# Fitting a minibinder to a loop-rich site on immunity protein 35

A surface built largely from loops poses an awkward chemical problem. Alanines and glycines offer little to grip, while exposed backbone groups must trade their hydrogen bonds with water for new ones when a partner covers them. The site on this Immunity protein 35 domain-containing protein mixes such stretches with acidic groups and a few larger nonpolar side chains.

Target sequence: MIQLEEARRRVEAVLASDEEPVAITHELEVVEGWLFCFQSLRYLQSGEISDALAGNGPIFVDRHTGEQHALGTAYPPEDALRQHLASRALPSDAAAADF

The starting minibinder, 76 residues long: SSDEDILWKLLEIYGDEYLKNGQVKIRDLEEKFKEADPENADVAKAQIDDIFSQPHPGEVFQEAYKELKAKREANQ

Predicted structure:
Amino acid sequence: MIQLEEARRRVEAVLASDEEPVAITHELEVVEGWLFCFQSLRYLQSGEISDALAGNGPIFVDRHTGEQHALGTAYPPEDALRQHLASRALPSDAAAADF
Amino acid sequence: SSDEDILWKLLEIYGDEYLKNGQVKIRDLEEKFKEADPENADVAKAQIDDIFSQPHPGEVFQEAYKELKAKREANQ
């Protein structure tokens, strides 16, 4: 099992690979791990929509495996996680067929 | 309607960028729209601003992307 500090460090490392600065805006702990929402640092400072990101769904970090999963933006973060976990609960061909 | 056609074009560009990059920088979306249709760039910018005034702007973009994908599959 990993801890929040390691989970955040891993997410920050992935986000830092983009040449444009990105900041974590919200962290939510759940039973399965953590959700990290993020946005353009420039947008957070300027408020200019041109500086924003879209399609930037939250990153889920599994506390047991340490794996990161980029979730979609079609739903609020907790709902996106529930759908992700539901597809895992069917890890067979049915889950694979959804892709 | 002309405004609906502009929105559709904007969301088509969004979808192409989203598929390529997994997320979309709004400045890139604006620049690519202006390259493709400079006459309507101000309308497209206003449409982007309107989407961001809504509670869940990501849902608006993603729903339009899904609709675009379905339309393309039905035509081909």

All structures and binding outcomes here were predicted by computation, and none was observed in an experiment. Each step made one change to the binder and compared the result with the parent, the best design up to that point.

## Around the target's I49 and F99

Modeling suggested that, upon I26->F in helix 2, the binder lost much of its affinity for the target. Its isoleucine had nestled against target I49, S50 and A52, with a backbone hydrogen bond to A52. With phenylalanine, the binder could not be placed reliably, perhaps because a rigid ring did not fit that space. The parent kept I26.

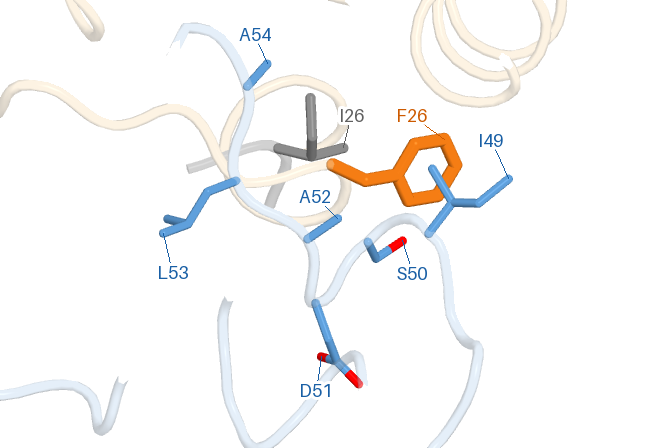
I26->F, with the variant laid onto the parent's pose, shows the old side chain in gray, the new one in orange and target residues I49 to A54 in blue. Only one of the repeated predictions is pictured each time, with dashes for its possible hydrogen bonds; a bond that most other predictions lack is treated as absent in the text.

With F52->M in helix 3, the binder was predicted to bind more tightly, and this variant became the parent. Phenylalanine had touched target I49 and A52, whereas methionine touched I49 and A54. Elsewhere, hydrogen bonds appeared from binder Y14, K45 and E59 to target G55, S50 and T73, respectively. A flexible nonpolar chain may have let the whole interface settle more comfortably.

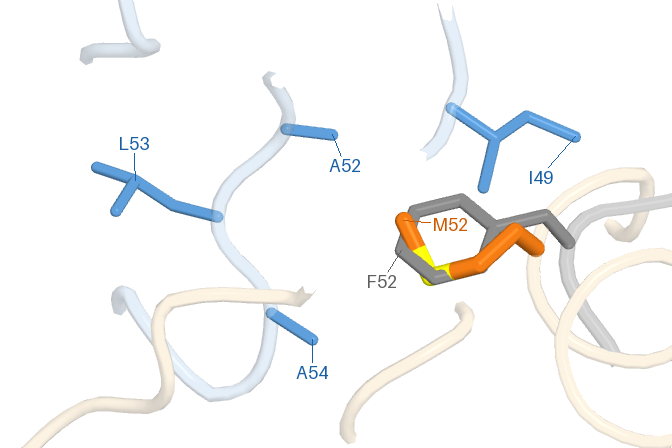
F52->M beside target I49, A52, L53 and A54.

In silico, G15->K in helix 1 raised affinity, and it too was carried forward. Glycine had only grazed F99, the target's terminal residue, while lysine lay against it, as binder K66 now did. Lysine's long hydrocarbon stem suits an aromatic neighbor, which may have outweighed the loss of contacts from binder L19, Q23 and E59 to target F99, N56 and A74.

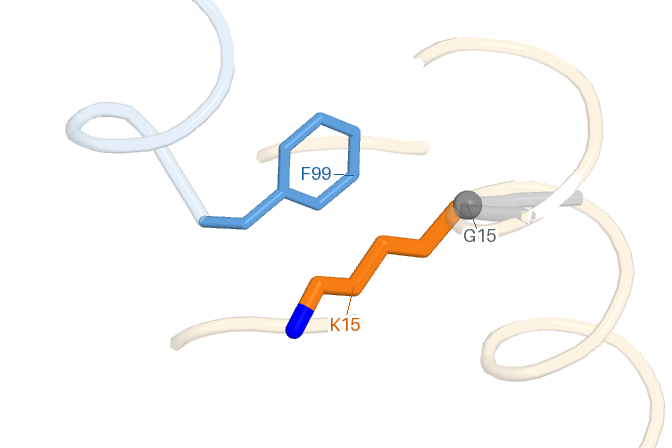
G15->K beside target F99.

## The binder's first loop and its flanking helices

Relative to the parent, K25->Y made a poorer binder in the model and was set aside. This loop position kept its contact with target L53 and added one with E20, but binder K66 left target F99. Giving up a positive charge near the target's acidic E19 and E20 may have cost more than the ring provided.

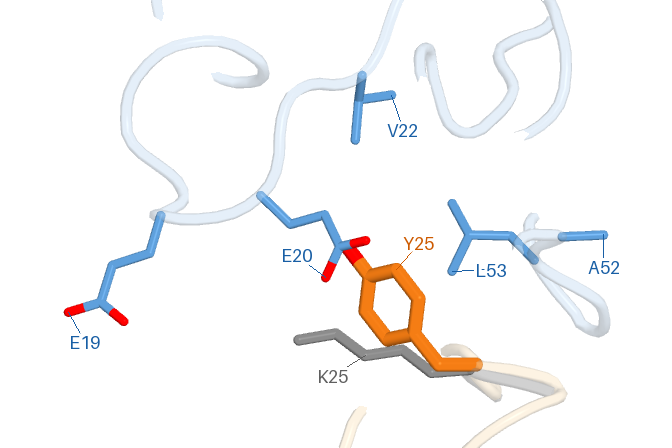
K25->Y among target E19, E20, V22, A52 and L53.

V24->S, next door in the loop, was predicted to strongly disfavor complex formation, so valine stayed. Its backbone had been hydrogen-bonded to that of target A54. Serine held no lasting contact, and the binder shifted, separating its M52 from target A54 and its E59 from Y75 and P76. Since serine has the same backbone groups, valine's branched side chain probably helped hold the loop in shape.

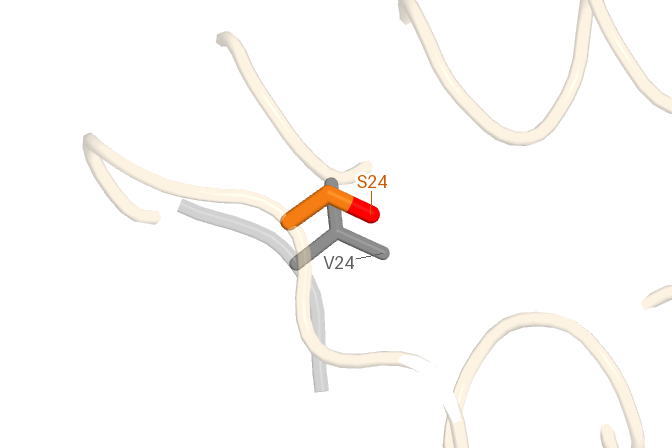
V24->S, with the parent laid onto the new pose and no target residue near enough to draw.

The next step applied I26->F to the parent now carrying M52 and K15, and modeling suggested a steep loss of affinity. Isoleucine's fit against target I49, S50 and A52 again gave way to a complex with no trustworthy arrangement. The changes elsewhere had apparently made no room for the ring, and the variant was dropped.

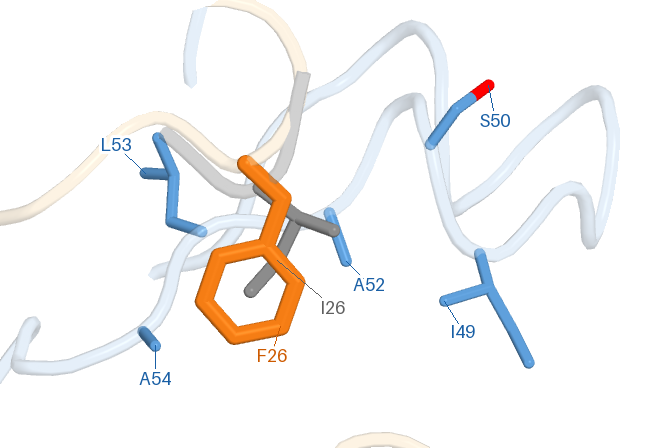
I26->F beside target I49, S50, A52, L53 and A54.

Once Y14->Q was made in helix 1, the binder was expected to bind far more loosely, and the parent stood. Tyrosine had rested against target A54 and F99 while hydrogen-bonding to the backbone of G55. Glutamine kept none of this, and binder K66 also lost F99. Although glutamine can form hydrogen bonds, it presumably lacked the reach and flat surface needed here.

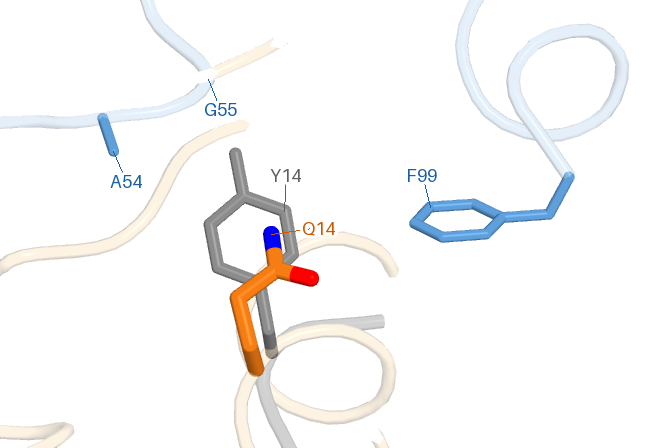
Y14->Q with target A54, G55 and F99.

In silico, the loop change Q23->F lowered affinity and was not kept. Glutamine had touched target L53, and the ring extended that to F38 and N56. Across the interface, however, binder E59 came away from target Y75 and P76. A local gain in packing may have been paid for with a poorer fit elsewhere.

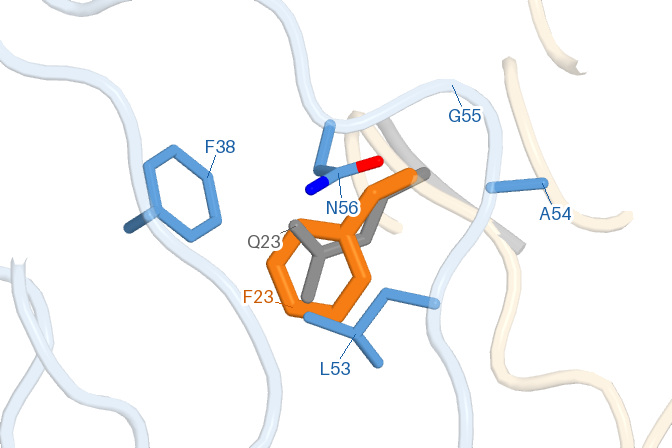
Q23->F near target F38 and the stretch from L53 to N56.

## Along binder helices 1 and 2

Compared with the parent, L19->Y in helix 1 gave an equivalent predicted binder, so leucine remained. Leucine had leaned on target A96, whereas tyrosine met F99. Trading one contact on the target's tail for another seemed to bring no net benefit.

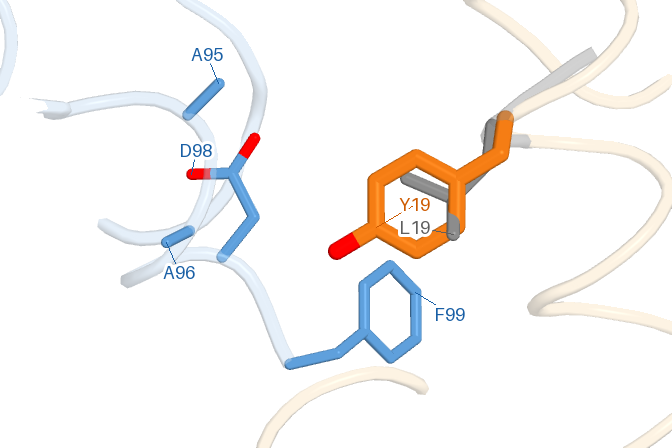
L19->Y beside target A95, A96, D98 and F99.

R27->H in helix 2 was predicted to leave complex formation essentially unaffected and was not carried forward. Histidine gave up arginine's salt bridge to target D51 and its packing against S50, but preserved the backbone hydrogen bond to S50. Binder L19 meanwhile reached target F99. The salt bridge may have been worth little, as is common when water competes for the charges.

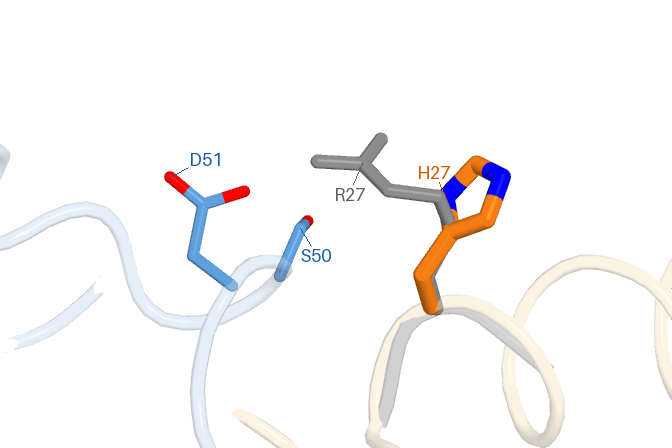
R27->H next to target S50 and D51.

Modeling suggested that the binder retained its affinity upon L19->M, which left the parent in place. Methionine touched target A95 as well as A96, and binder Y18 gained a hydrogen bond to target D98. These additions brought no clear advantage, possibly because a chain end is mobile and costly to pin down.

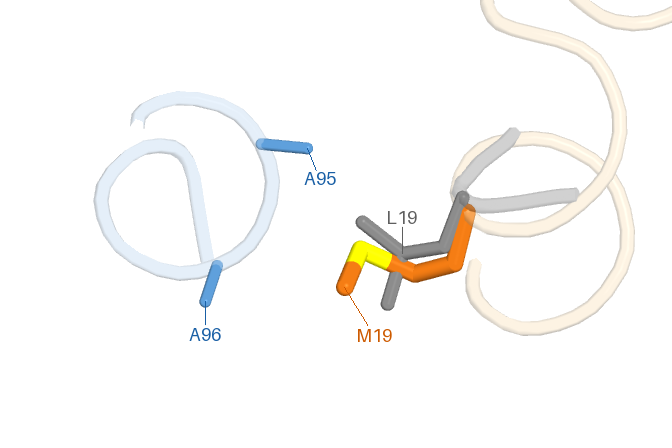
L19->M alongside target A95 and A96.

With K34->R in helix 2, the binder was expected to bind as before, and lysine was kept. Neither residue made a persistent contact with the target, although binder Q23 regained target N56 in the variant. A neutral result made sense for a swap that preserved charge away from the interface.

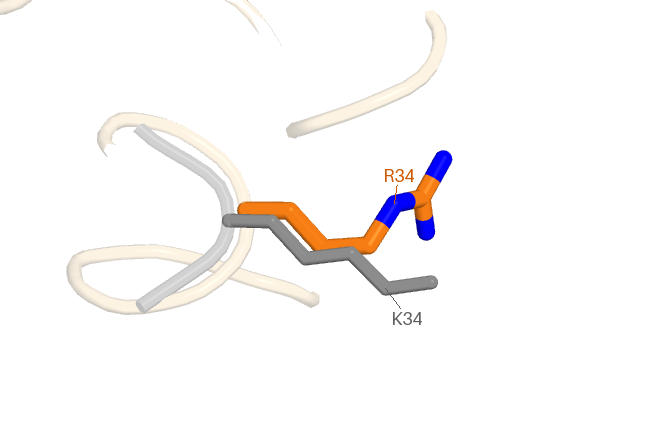
K34->R, with no target residue close enough to be shown.

In silico, E30->Q in the same helix did not appreciably alter affinity, and the parent was unchanged. Glutamine lay against target S50 and hydrogen-bonded to it just as glutamate had, though binder M52 slipped off target A54. A serine can pair with either an amide or a carboxylate, so the charge appeared dispensable.

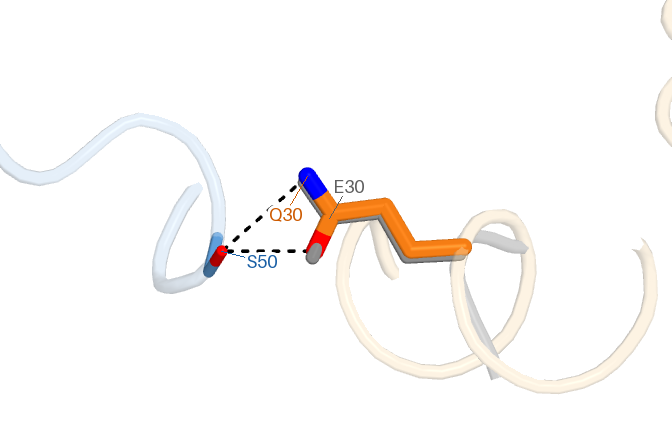
E30->Q beside target S50.

Relative to the parent, Y14->T made a far poorer binder in the model and was discarded. Threonine lost tyrosine's contacts with target A54, G55 and F99, while binder E59 and K66 parted from target P76 and F99. New contacts elsewhere, including binder V24 against target A54, did not compensate. Together with the glutamine result, this suggested that a polar group alone could not replace the long aromatic side chain.

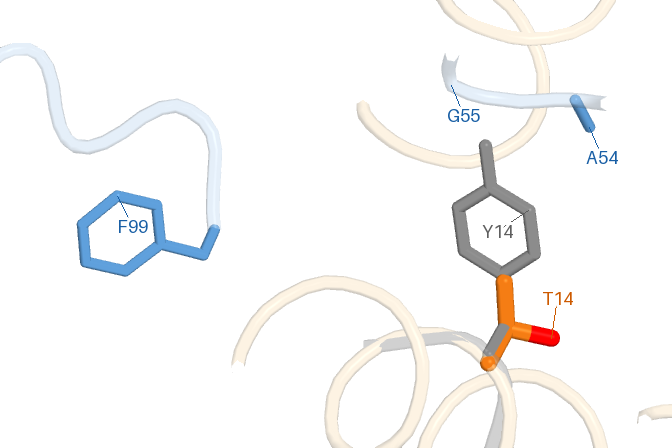
Y14->T with target A54, G55 and F99.

## The target's T73 to P77 stretch and I49 patch

E59->V in helix 4 was predicted to favor complex formation, and the variant became the parent. Valine kept glutamate's contacts with target Y75 and P76 and also packed against T73, while binder H56 settled onto target P76 and P77. A compact nonpolar side chain probably suited these tyrosine and proline rings better than a charged one. The gain came even though binder M52 lost target A54 and binder K66 lost F99.

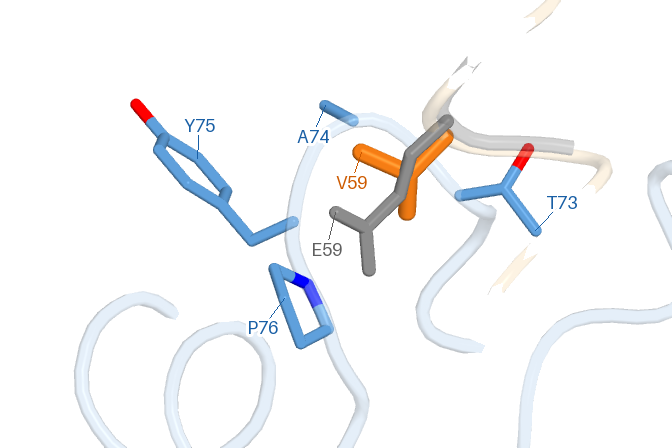
E59->V against target T73, A74, Y75 and P76.

Modeling suggested that, upon I26->H, the binder lost a great deal of affinity, so isoleucine stayed. Histidine preserved the backbone hydrogen bond to target A52 and still touched I49 and S50, but no longer packed against A52. Nearby, binder E30 lost its hold on target S50, and binder R27 came close to the like-charged target R42. As with phenylalanine, a flat ring seemed a poor substitute for a branched aliphatic chain.

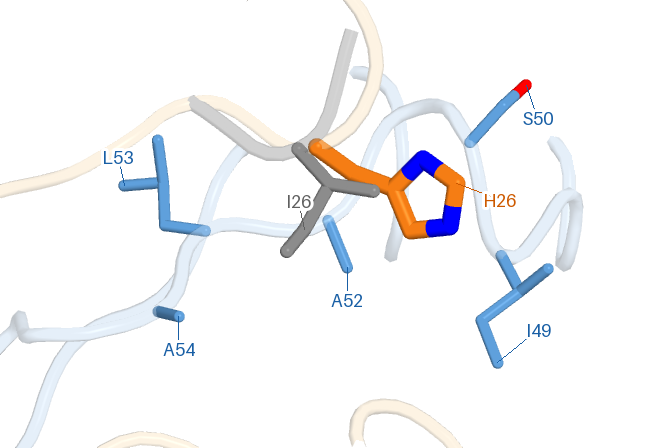
I26->H among target I49, S50, A52, L53 and A54.

Once F61->L was made in helix 4, the binder was predicted to bind about as before, and the change was not retained. Phenylalanine had rested on target A54, which leucine only brushed, and binder Q23 lost target L53. Those contacts apparently contributed little.

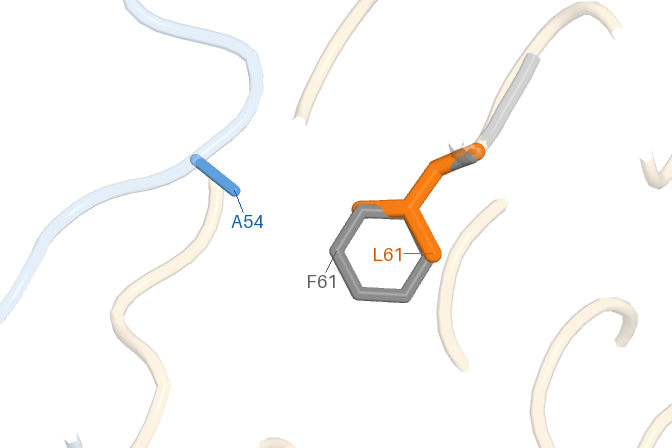
F61->L near target A54.

In silico, D49->N in helix 3 left affinity about where it was, and aspartate remained. Both side chains lay against the target's I49. Their similar size and shape probably mattered more to this nonpolar neighbor than their difference in charge.

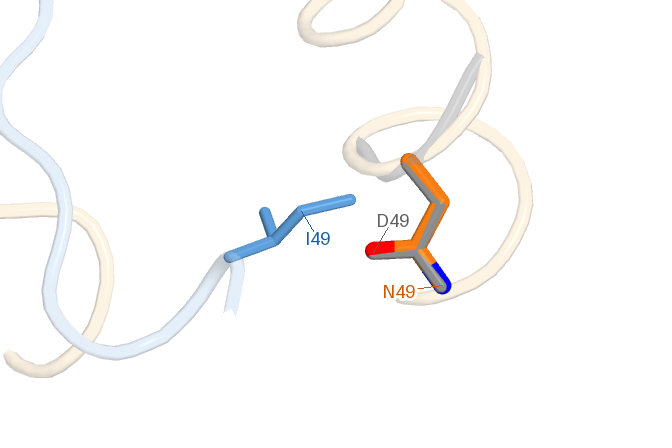
Binder change D49->N beside target I49.

Set against the parent, R27->Y gave an equivalent binder in the model, so arginine was kept. Like histidine, tyrosine maintained the backbone hydrogen bond to target S50 while losing the packing there and the salt bridge to D51. Both variants pointed to the backbone as this position's main contribution.

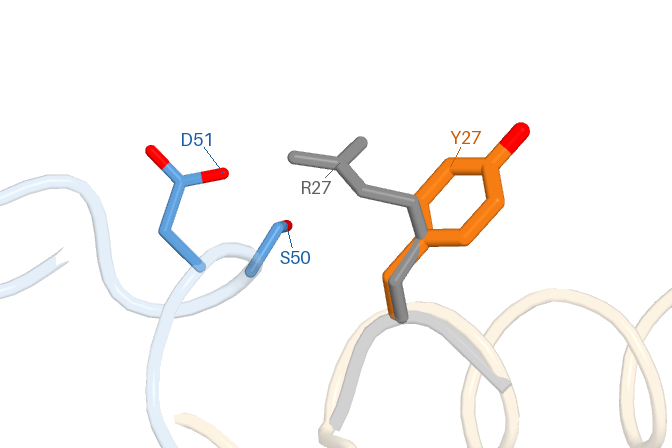
R27->Y next to target S50 and D51.

## The interface as a whole

The best design combined F52->M, G15->K and E59->V. It was predicted to bind far better than the start, with a confidently modeled interface.

Its sequence: SSDEDILWKLLEIYKDEYLKNGQVKIRDLEEKFKEADPENADVAKAQIDDIMSQPHPGVVFQEAYKELKAKREANQ

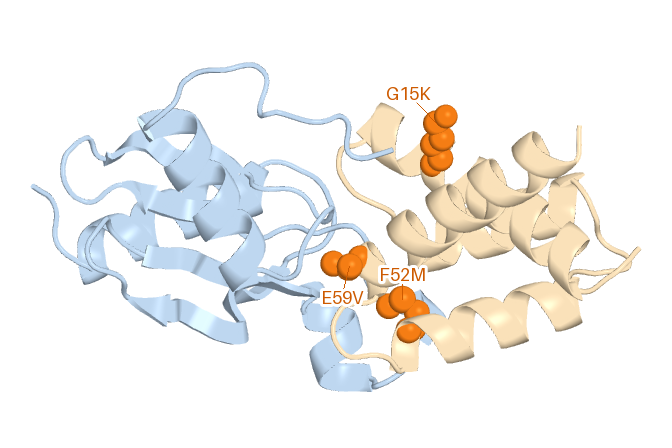
The final complex, with the target in pale blue, the binder in pale orange and the side chains that differ from the start as orange spheres.

The predictions favored a binder anchored along the target's I49 to G55 stretch. Binder V24, I26 and R27 supplied backbone hydrogen bonds there, with branched aliphatic side chains preferred at 24 and 26. Binder Y14 linked that stretch to target F99, apparently needing both its reach and its ring. Around this core, the model preferred flexible, nonpolar methionine at binder position 52, long-stemmed lysine over glycine at 15, and compact, nonpolar valine at 59.

Binder positions 19, 27, 30, 34, 49 and 61 tolerated the alternatives tried. The predictions argued against rings at 26, serine at 24, smaller polar residues at 14, and the aromatics tried at 23 and 25. They favored side chains that fit this target without disturbing the rest of the interface, and extra local contacts alone did not reliably improve a design.